# Tuning a nanobody against a Streptomyces WXG100 protein

The target is a WXG100 family type VII secretion target from Streptomyces, possibly one domain of it: MASNISGADLEALNKLVNHFKSQKMNLESVFSGLNSASDESQAYWTGPLADKFRHEWASMKPHLQKIVDLLHEAHQASHTNHQNIHRATHGH

The starting binder is a nanobody, numbered sequentially along its chain like the target: QVQLQESGGGLVQPGGSLRLSCAASGSISGIRYMGWYRQDPGKGRELVALIRSSGSTAYAGSVKGRFTISRDNAKNTVYLEMSSLKPEDTAVYYCNAKKKIKVLAEEDFWGQGTQVTVSS

Co-folded model of the target and the binder:
């Protein structure tokens, strides 16, 4: 369905699409690094505090993954909306 | 899924050597590491050694200098070379593979276990 969205609104939506992608990638990098560091720490960081951290990290990972999944879904949805609006306003 | 096939366990005398093998098959893309755990009767599984896809390794303190983990990528097989075996090393040894599903989501796969008995 065609929309009466302005060019400035379409540009703003495109920036949001790119922002979701960029921030998803940044979070993936941070989480991947922390996960690797946590796994490797088993070899040199031991004791009750280390065990507590690794246990808590393991329990938190599914929740952190949901954040990444949300940004993925938001990127896909906003990208699809942008493409649909662009075609409807520029395809004549 | 991932299937793990273990071999090489058995009975050895103290000071002896064994080589455990674990061949991975099935959907093996995305395995982050493979390794060996062992379990004494009535206790939980403890890490013995692991080798990451990067090639880096980690060992339990009790086996450092005596055990060596290695990988043959062409065969998708990891090996545990155990030397200077002690009665304390008696346990069921389990192969483990941890496969990445998403950036923070992983799935564990386990072999059936192989008995290592160190006794005179």
């Amino acid at each position: 369905m065609a929309s009466n969205i302005s060019g400035a609104d379409l540009e703003a939506l495109n920036k949001l699409v790119n922002h979701f992608k960029s921030q998803k990638m940044n979070l993936e990098s941070v989480f991947s690094g922390l996960n690797s560091a946590s796994d490797e720490s088993q070899a040199y960081w031991t004791g009750p505090l280390a065990d507590k951290f690794r246990h808590e990290w393991a329990s938190m990972k599914p929740h952190l993954q949901k954040i990444v999944d949300l940004l993925h879904e938001a990127h896909q949805a906003s990208h699809t909306n942008h493409q649909n609006i662009h075609r409807a306003t520029h395809g004549h | 899924q991932v299937q793990l096939q273990e071999s090489g366990g058995g009975l050895v005398q103290p000071g002896g050597s064994l080589r455990l093998s674990c061949a991975a098959s099935g959907s093996i893309s995305g395995i982050r590491y493979m390794g060996w755990y062992r379990q004494d009767p009535g206790k939980g599984r403890e890490l013995v050694a692991l080798i990451r896809s990067s090639g880096s390794t980690a060992y339990a303190g009790s086996v450092k200098g005596r055990f060596t983990i290695s990988r043959d990528n062409a065969k998708n097989t990891v090996y545990l070379e155990m030397s200077s075996l002690k009665p304390e090393d008696t346990a069921v040894y389990y192969c483990n593979a941890k496969k990445k599903i998403k950036v923070l989501a992983e799935e564990d796969f386990w072999g059936q276990g192989t008995q290592v008995t160190v006794s005179s």

All structures and binding outcomes here come from a prediction model, and none is measured in the laboratory.

## 1. Lys102Arg + Val103Glu + Glu106Ile

What happens when three residues of the binder's CDR3 loop change together? Computed binding goes down relative to the parent, meaning the best design so far, which here is the starting nanobody. Neither has a reliable placement on the target, so contacts cannot explain the drop, and no single mutation can be blamed.

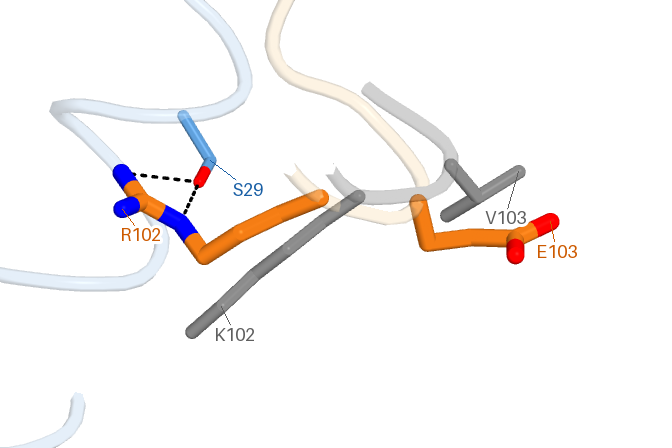
Val103Glu and Lys102Arg near target Ser29, with the old binder laid onto the new pose, old side chains in gray, new ones in orange and target residues in blue. In every panel, a dashed line is a polar contact in that particular model; the discussion ignores those that don't recur across predictions.

## 2. Val103Ser

How does a small polar side chain fare at CDR3 position 103? The predicted effect is negative, and the parent stays. Serine gives up valine's branched hydrocarbon surface, which may matter, but the model cannot place either design with confidence.

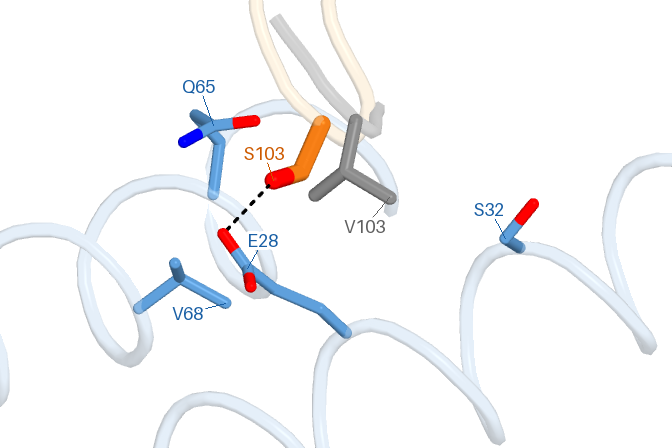
Val103Ser with target Glu28, Ser32, Gln65 and Val68.

## 3. Arg52Tyr

What if an aromatic ring replaces an arginine in CDR2? Computed binding goes up, and this variant becomes the parent. A credible pose now emerges, with the binder's Tyr52 lying against target Glu40. Arginine might seem the natural partner for glutamate, but glutamate also has a hydrocarbon stem, and a flat, less flexible ring may rest on it more steadily.

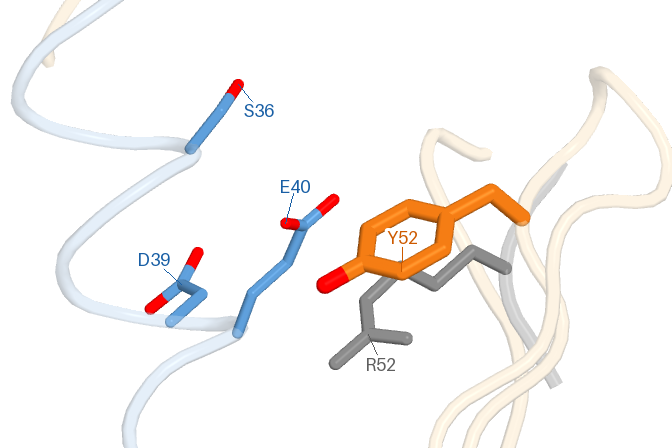
Arg52Tyr with target Ser36, Asp39 and Glu40.

## 4. Arg32Glu

What does reversing a charge in CDR1 do? It is predicted to diminish binding, so the binder keeps Arg32. The arginine forms a hydrogen bond with target Ser36, whereas glutamate finds no lasting partner. Losing that bond may contribute to the decline in this parent.

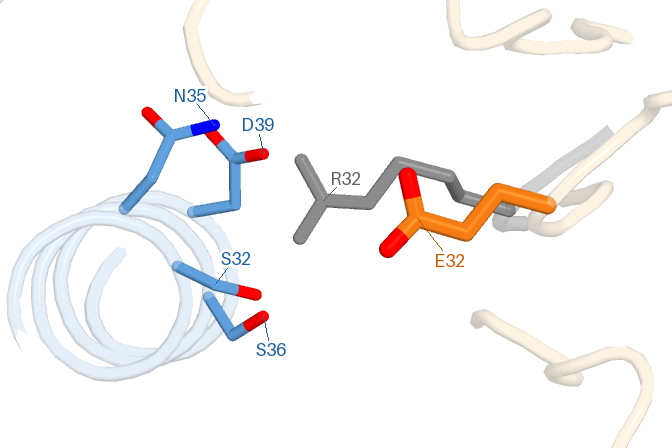
Arg32Glu with target Ser32, Asn35, Ser36 and Asp39.

## 5. Tyr59Leu

Does it matter whether CDR2 position 59 is aromatic or aliphatic? Computed binding hardly moves, and the parent is retained. The binder's Tyr59 only grazes target Ala43, and leucine makes no consistent contact. There seems to be little to lose at this edge of the interface.

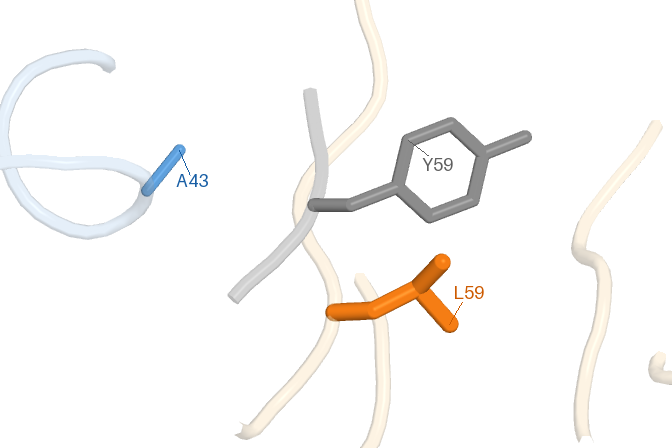
Tyr59Leu with target Ala43.

## 6. Ala58Ser

What does an added hydroxyl do at CDR2 position 58? The predicted effect is neutral, and alanine stays. The binder's Ala58 brushes target Ala43, while serine brushes both Ala43 and Glu40. The hydroxyl gains no hydrogen bond, and such light contact apparently counts for little.

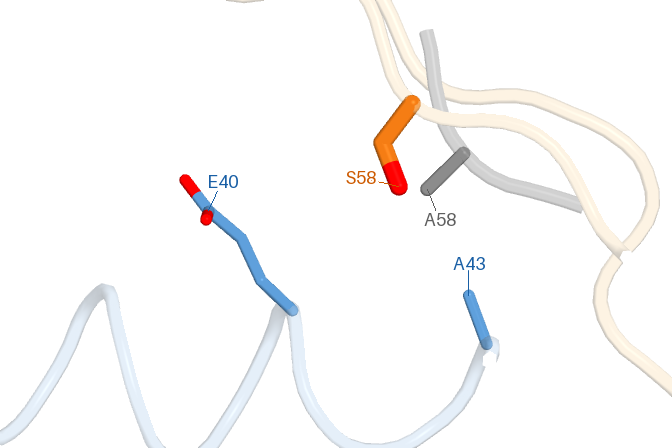
Ala58Ser with target Glu40 and Ala43.

## 7. Val103Asn

How does an amide compare with valine in CDR3? The variant is far inferior by the score and is set aside. In the parent, the binder's Val103 nestles against target Glu28, Ser32 and Val68. With asparagine, the model no longer settles on a pose. Together with the serine result, this suggests that the position needs nonpolar surface, probably because burying a polar group is costly without a matching partner.

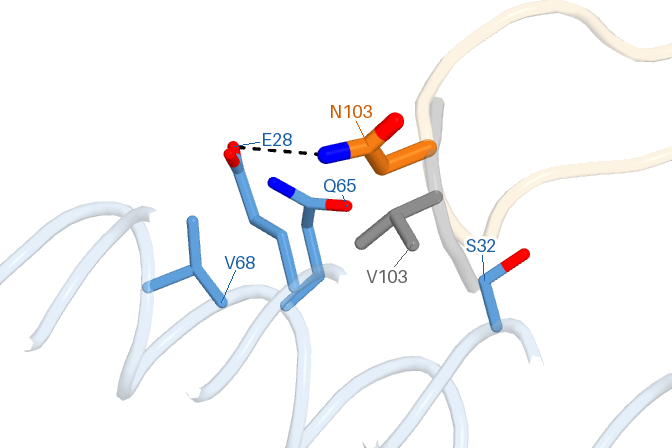
Val103Asn with target Glu28, Ser32, Gln65 and Val68.

## 8. Glu106Trp

What follows when a large aromatic residue replaces an acid in CDR3? Computed binding falls sharply, and the parent stands. The binder's Glu106 forms a hydrogen bond with target Asn35 and a salt bridge with target Lys61, although it also lies near the like charge of target Asp39. Tryptophan leaves no dependable pose. It cannot form the salt bridge and is much bulkier, and either could outweigh relief from the repulsion.

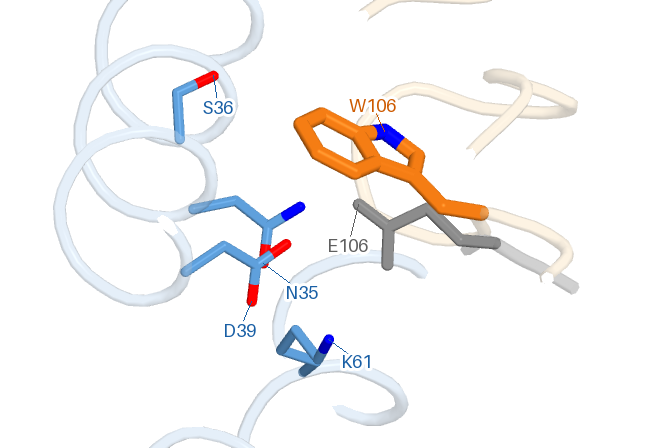
Glu106Trp with target Asn35, Ser36, Asp39 and Lys61.

## 9. Ala58Val

What about a branched, nonpolar side chain at CDR2 position 58? The predicted effect is positive, and Val58 is carried forward. Where alanine only skims target Ala43, valine packs against target Glu40. The binder's framework residue Tyr37 also gains packing against target Gln42. Since serine makes no real difference here, the extra hydrocarbon bulk is the likely benefit.

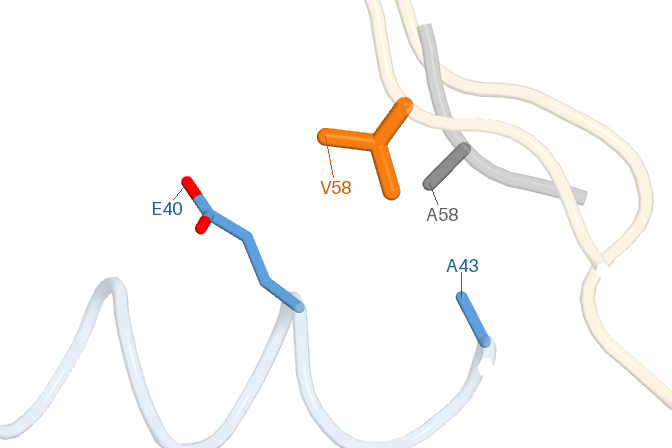
Ala58Val with target Glu40 and Ala43.

## 10. Leu104Gln

Can a polar residue of similar size stand in for leucine in CDR3? The mutation is predicted to diminish binding greatly, so leucine stays. The binder's Leu104 sits among target Phe31, Asn35, Lys61 and Leu64, with a backbone hydrogen bond to target Gln65. Glutamine makes the whole placement uncertain. Phenylalanine, leucine and the stem of lysine offer an oily surface that probably suits an amide poorly.

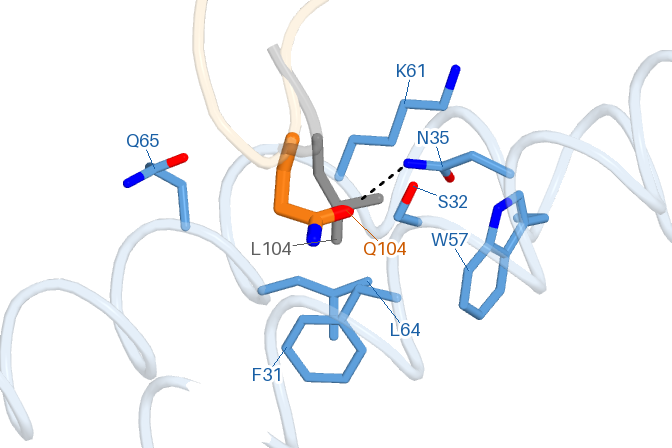
Leu104Gln with target Phe31, Ser32, Asn35, Trp57, Lys61, Leu64 and Gln65.

## 11. Tyr33Leu + Val103Ile + Leu104Phe

How do three hydrophobic replacements across CDR1 and CDR3 fare? Computed binding goes down, and none is kept. The binder's Tyr33 both packs against target Asp39 and hydrogen-bonds to it, while leucine hardly reaches it. Ile103 keeps valine's contacts with target Glu28 and Ser32 and adds a backbone hydrogen bond to Asn35. Phe104 retains leucine's neighbors, but packing replaces the backbone bond to target Gln65.

The pose also shifts. The binder's Tyr52 gains packing and hydrogen bonds with target Asp39, but its Arg32 loses the bond to target Ser36, and its Tyr37 loses both bonding and packing with target Gln42. The cost cannot be assigned to any one mutation.

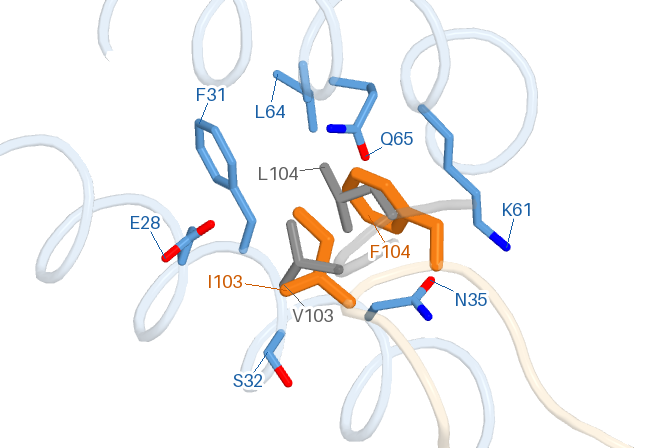
Leu104Phe and Val103Ile with target Glu28, Phe31, Ser32, Asn35, Lys61, Leu64 and Gln65.

## 12. Val103Ile

What does the isoleucine do on its own? This variant is inferior by the score, so valine remains. The binder's Ile103 still packs against target Ser32 and gains a backbone hydrogen bond to Gln65, but it loses valine's contact with Glu28. One extra carbon may be enough to reseat the loop, suggesting that shape matters here as well as hydrophobicity.

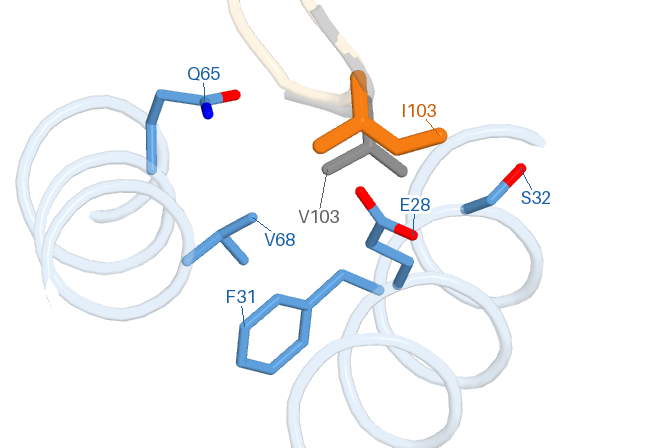
Val103Ile with target Glu28, Phe31, Ser32, Gln65 and Val68.

## 13. Arg32Glu

How does the CDR1 charge reversal play out now that the parent carries Val58? Computed binding is essentially unchanged, and the parent is kept. The binder's Arg32 has a salt bridge to target Asp39 as well as its hydrogen bond to Ser36. Glutamate loses both, and the binder's Lys98 comes near the like charge of target Lys61. The contacts do not explain why this is tolerated when the same mutation was unfavorable earlier.

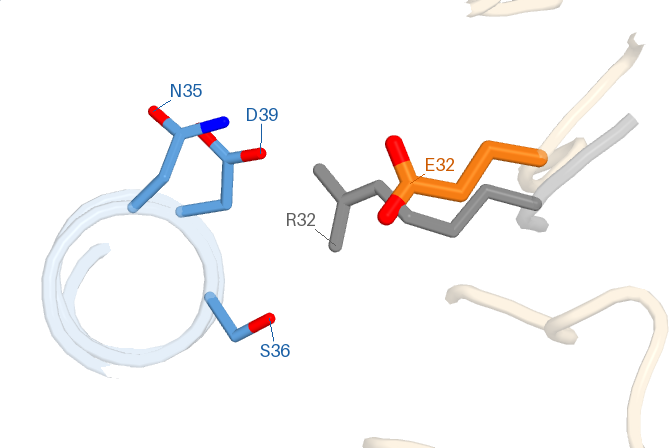
Arg32Glu with target Asn35, Ser36 and Asp39.

## 14. Leu104Thr

Would a shorter, branched residue serve at CDR3 position 104? The predicted effect is strongly negative, and the variant is dropped. Leucine's fit against target Phe31, Asn35, Lys61 and Leu64 gives way to an unresolved pose. Threonine probably reaches less far into this patch, and it brings a hydroxyl to a largely nonpolar surface.

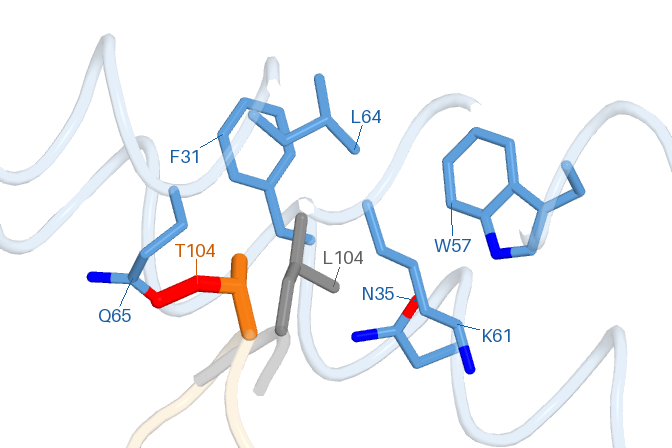
Leu104Thr with target Phe31, Asn35, Trp57, Lys61, Leu64 and Gln65.

## 15. Tyr59Arg

What does a positive charge do at CDR2 position 59? By the score the variant is level with the parent, which stays. Like tyrosine, arginine makes only glancing contact with target Ala43, and it forms no salt bridge. As with leucine, the interface seems indifferent to this side chain.

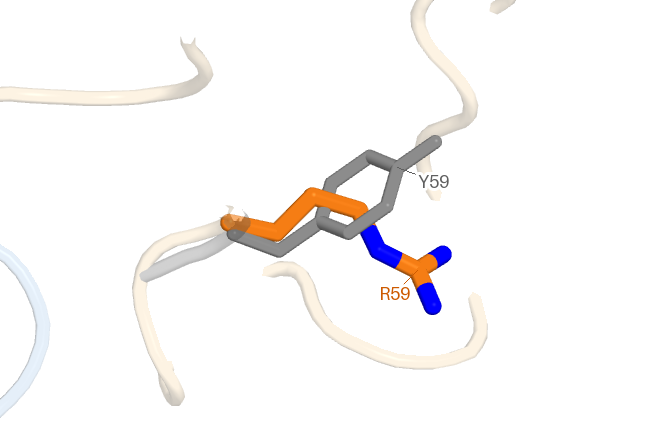
Tyr59Arg, with no target residue near enough to be drawn.

## 16. Ala105Lys

And what about a long, charged side chain at CDR3 position 105? Computed binding holds about steady, so lysine is not adopted. Both residues only skim target Gln65. The added length and charge find no new partner, which may be why they make little difference.

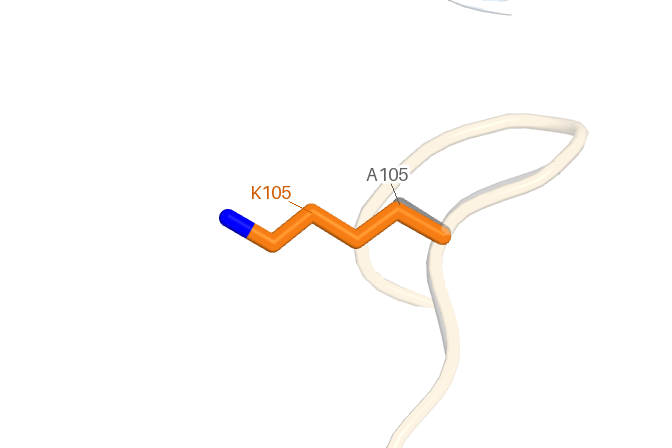
Ala105Lys, with no target residue close enough to be shown.

## 17. Arg32Asn + Ser56Lys + Ala105Ile

What comes of one mutation in each CDR? The combination is predicted to boost binding, and all three enter the parent. The binder's Asn32 gives up arginine's links to target Ser36 and Asp39. Its Lys56 forms a salt bridge with target Glu40, where serine had no regular contact, and its Ile105 packs against target Gln65, which alanine only brushed. The new charge pair and packing plausibly outweigh the loss, but none of these mutations is tested alone.

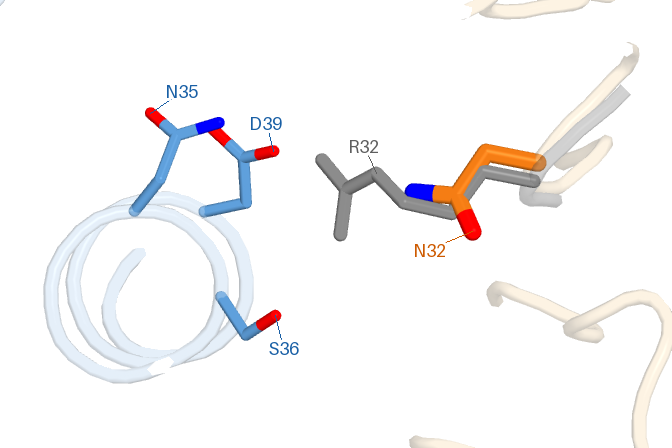
Arg32Asn with target Asn35, Ser36 and Asp39.

## 18. Leu104Ser

How does this parent respond to serine at CDR3 position 104? Computed binding drops steeply, and leucine is retained. The model again loses confidence in the pose. Serine is probably too small and polar to cover target Phe31 and Leu64. It has the backbone atoms needed for the bond to target Gln65, but leucine's side chain may be what holds them in place.

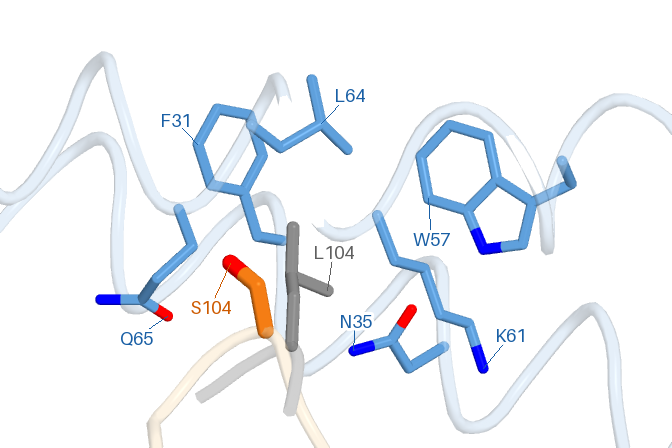
Leu104Ser with target Phe31, Asn35, Trp57, Lys61, Leu64 and Gln65.

## 19. Tyr59Trp + Leu104Val + Ile105Tyr

What if binder positions 59 and 105 grow while 104 shrinks? The variant is much inferior by the score, and the parent stays. No trustworthy pose remains to show whether Tyr59's light touch on target Ala43, Leu104's packing or Ile105's contact with target Gln65 has any counterpart. Given the earlier results at 104, the shorter valine is a reasonable suspect, but either new aromatic residue could also contribute.

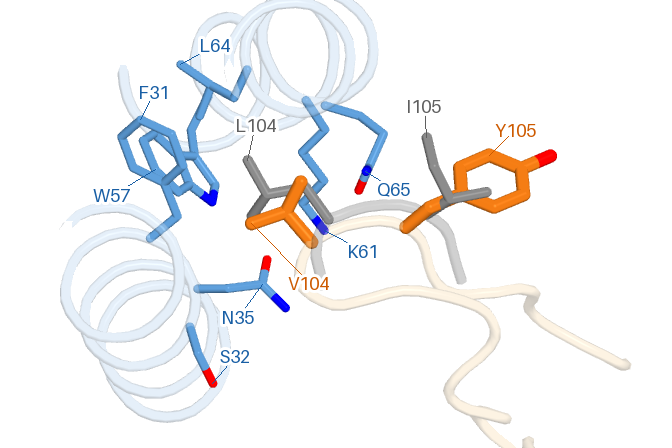
Leu104Val and Ile105Tyr with target Phe31, Ser32, Asn35, Trp57, Lys61, Leu64 and Gln65.

## The final design and what this target wants

The best design overall is variant 17, carrying Arg32Asn + Arg52Tyr + Ser56Lys + Ala58Val + Ala105Ile. Its computed binding is far above that of the start, and its interface is modelled with confidence.

Its sequence is: QVQLQESGGGLVQPGGSLRLSCAASGSISGINYMGWYRQDPGKGRELVALIYSSGKTVYAGSVKGRFTISRDNAKNTVYLEMSSLKPEDTAVYYCNAKKKIKVLIEEDFWGQGTQVTVSS

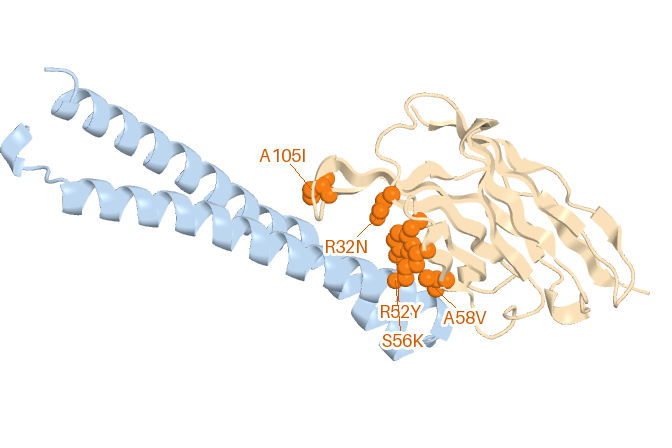
The whole final complex, with the target in pale blue, the binder in pale orange and side chains that differ from the start as orange spheres.

On the target's helices, the predictions favor a closely fitted CDR3. They call for leucine at binder position 104, against target Phe31, Asn35, Lys61 and Leu64, and compact valine at 103, against target Glu28 and Ser32. They prefer glutamate to tryptophan at 106, beside target Asn35 and Lys61. The binder's Lys102 and Ile105 both rest on target Gln65, and Lys102 also forms a salt bridge with target Asp69.

Around target Glu40, the predictions favor an aromatic ring at binder position 52, where tyrosine packs and hydrogen-bonds in the final model, and a branched nonpolar residue at 58. Lys56 adds a complementary charge, though it is supported only as part of a combination. Nearby, the binder's Tyr33 engages target Asp39, its framework Tyr37 engages Gln42, and its framework Leu47 covers Gln42 and Ala43.

Binder position 59 appears permissive, and the value of arginine at 32 depends on the parent. What the predictions advise against is a polar residue at 103 or 104, even slight enlargement at 103, and trading the acid at 106 for aromatic bulk.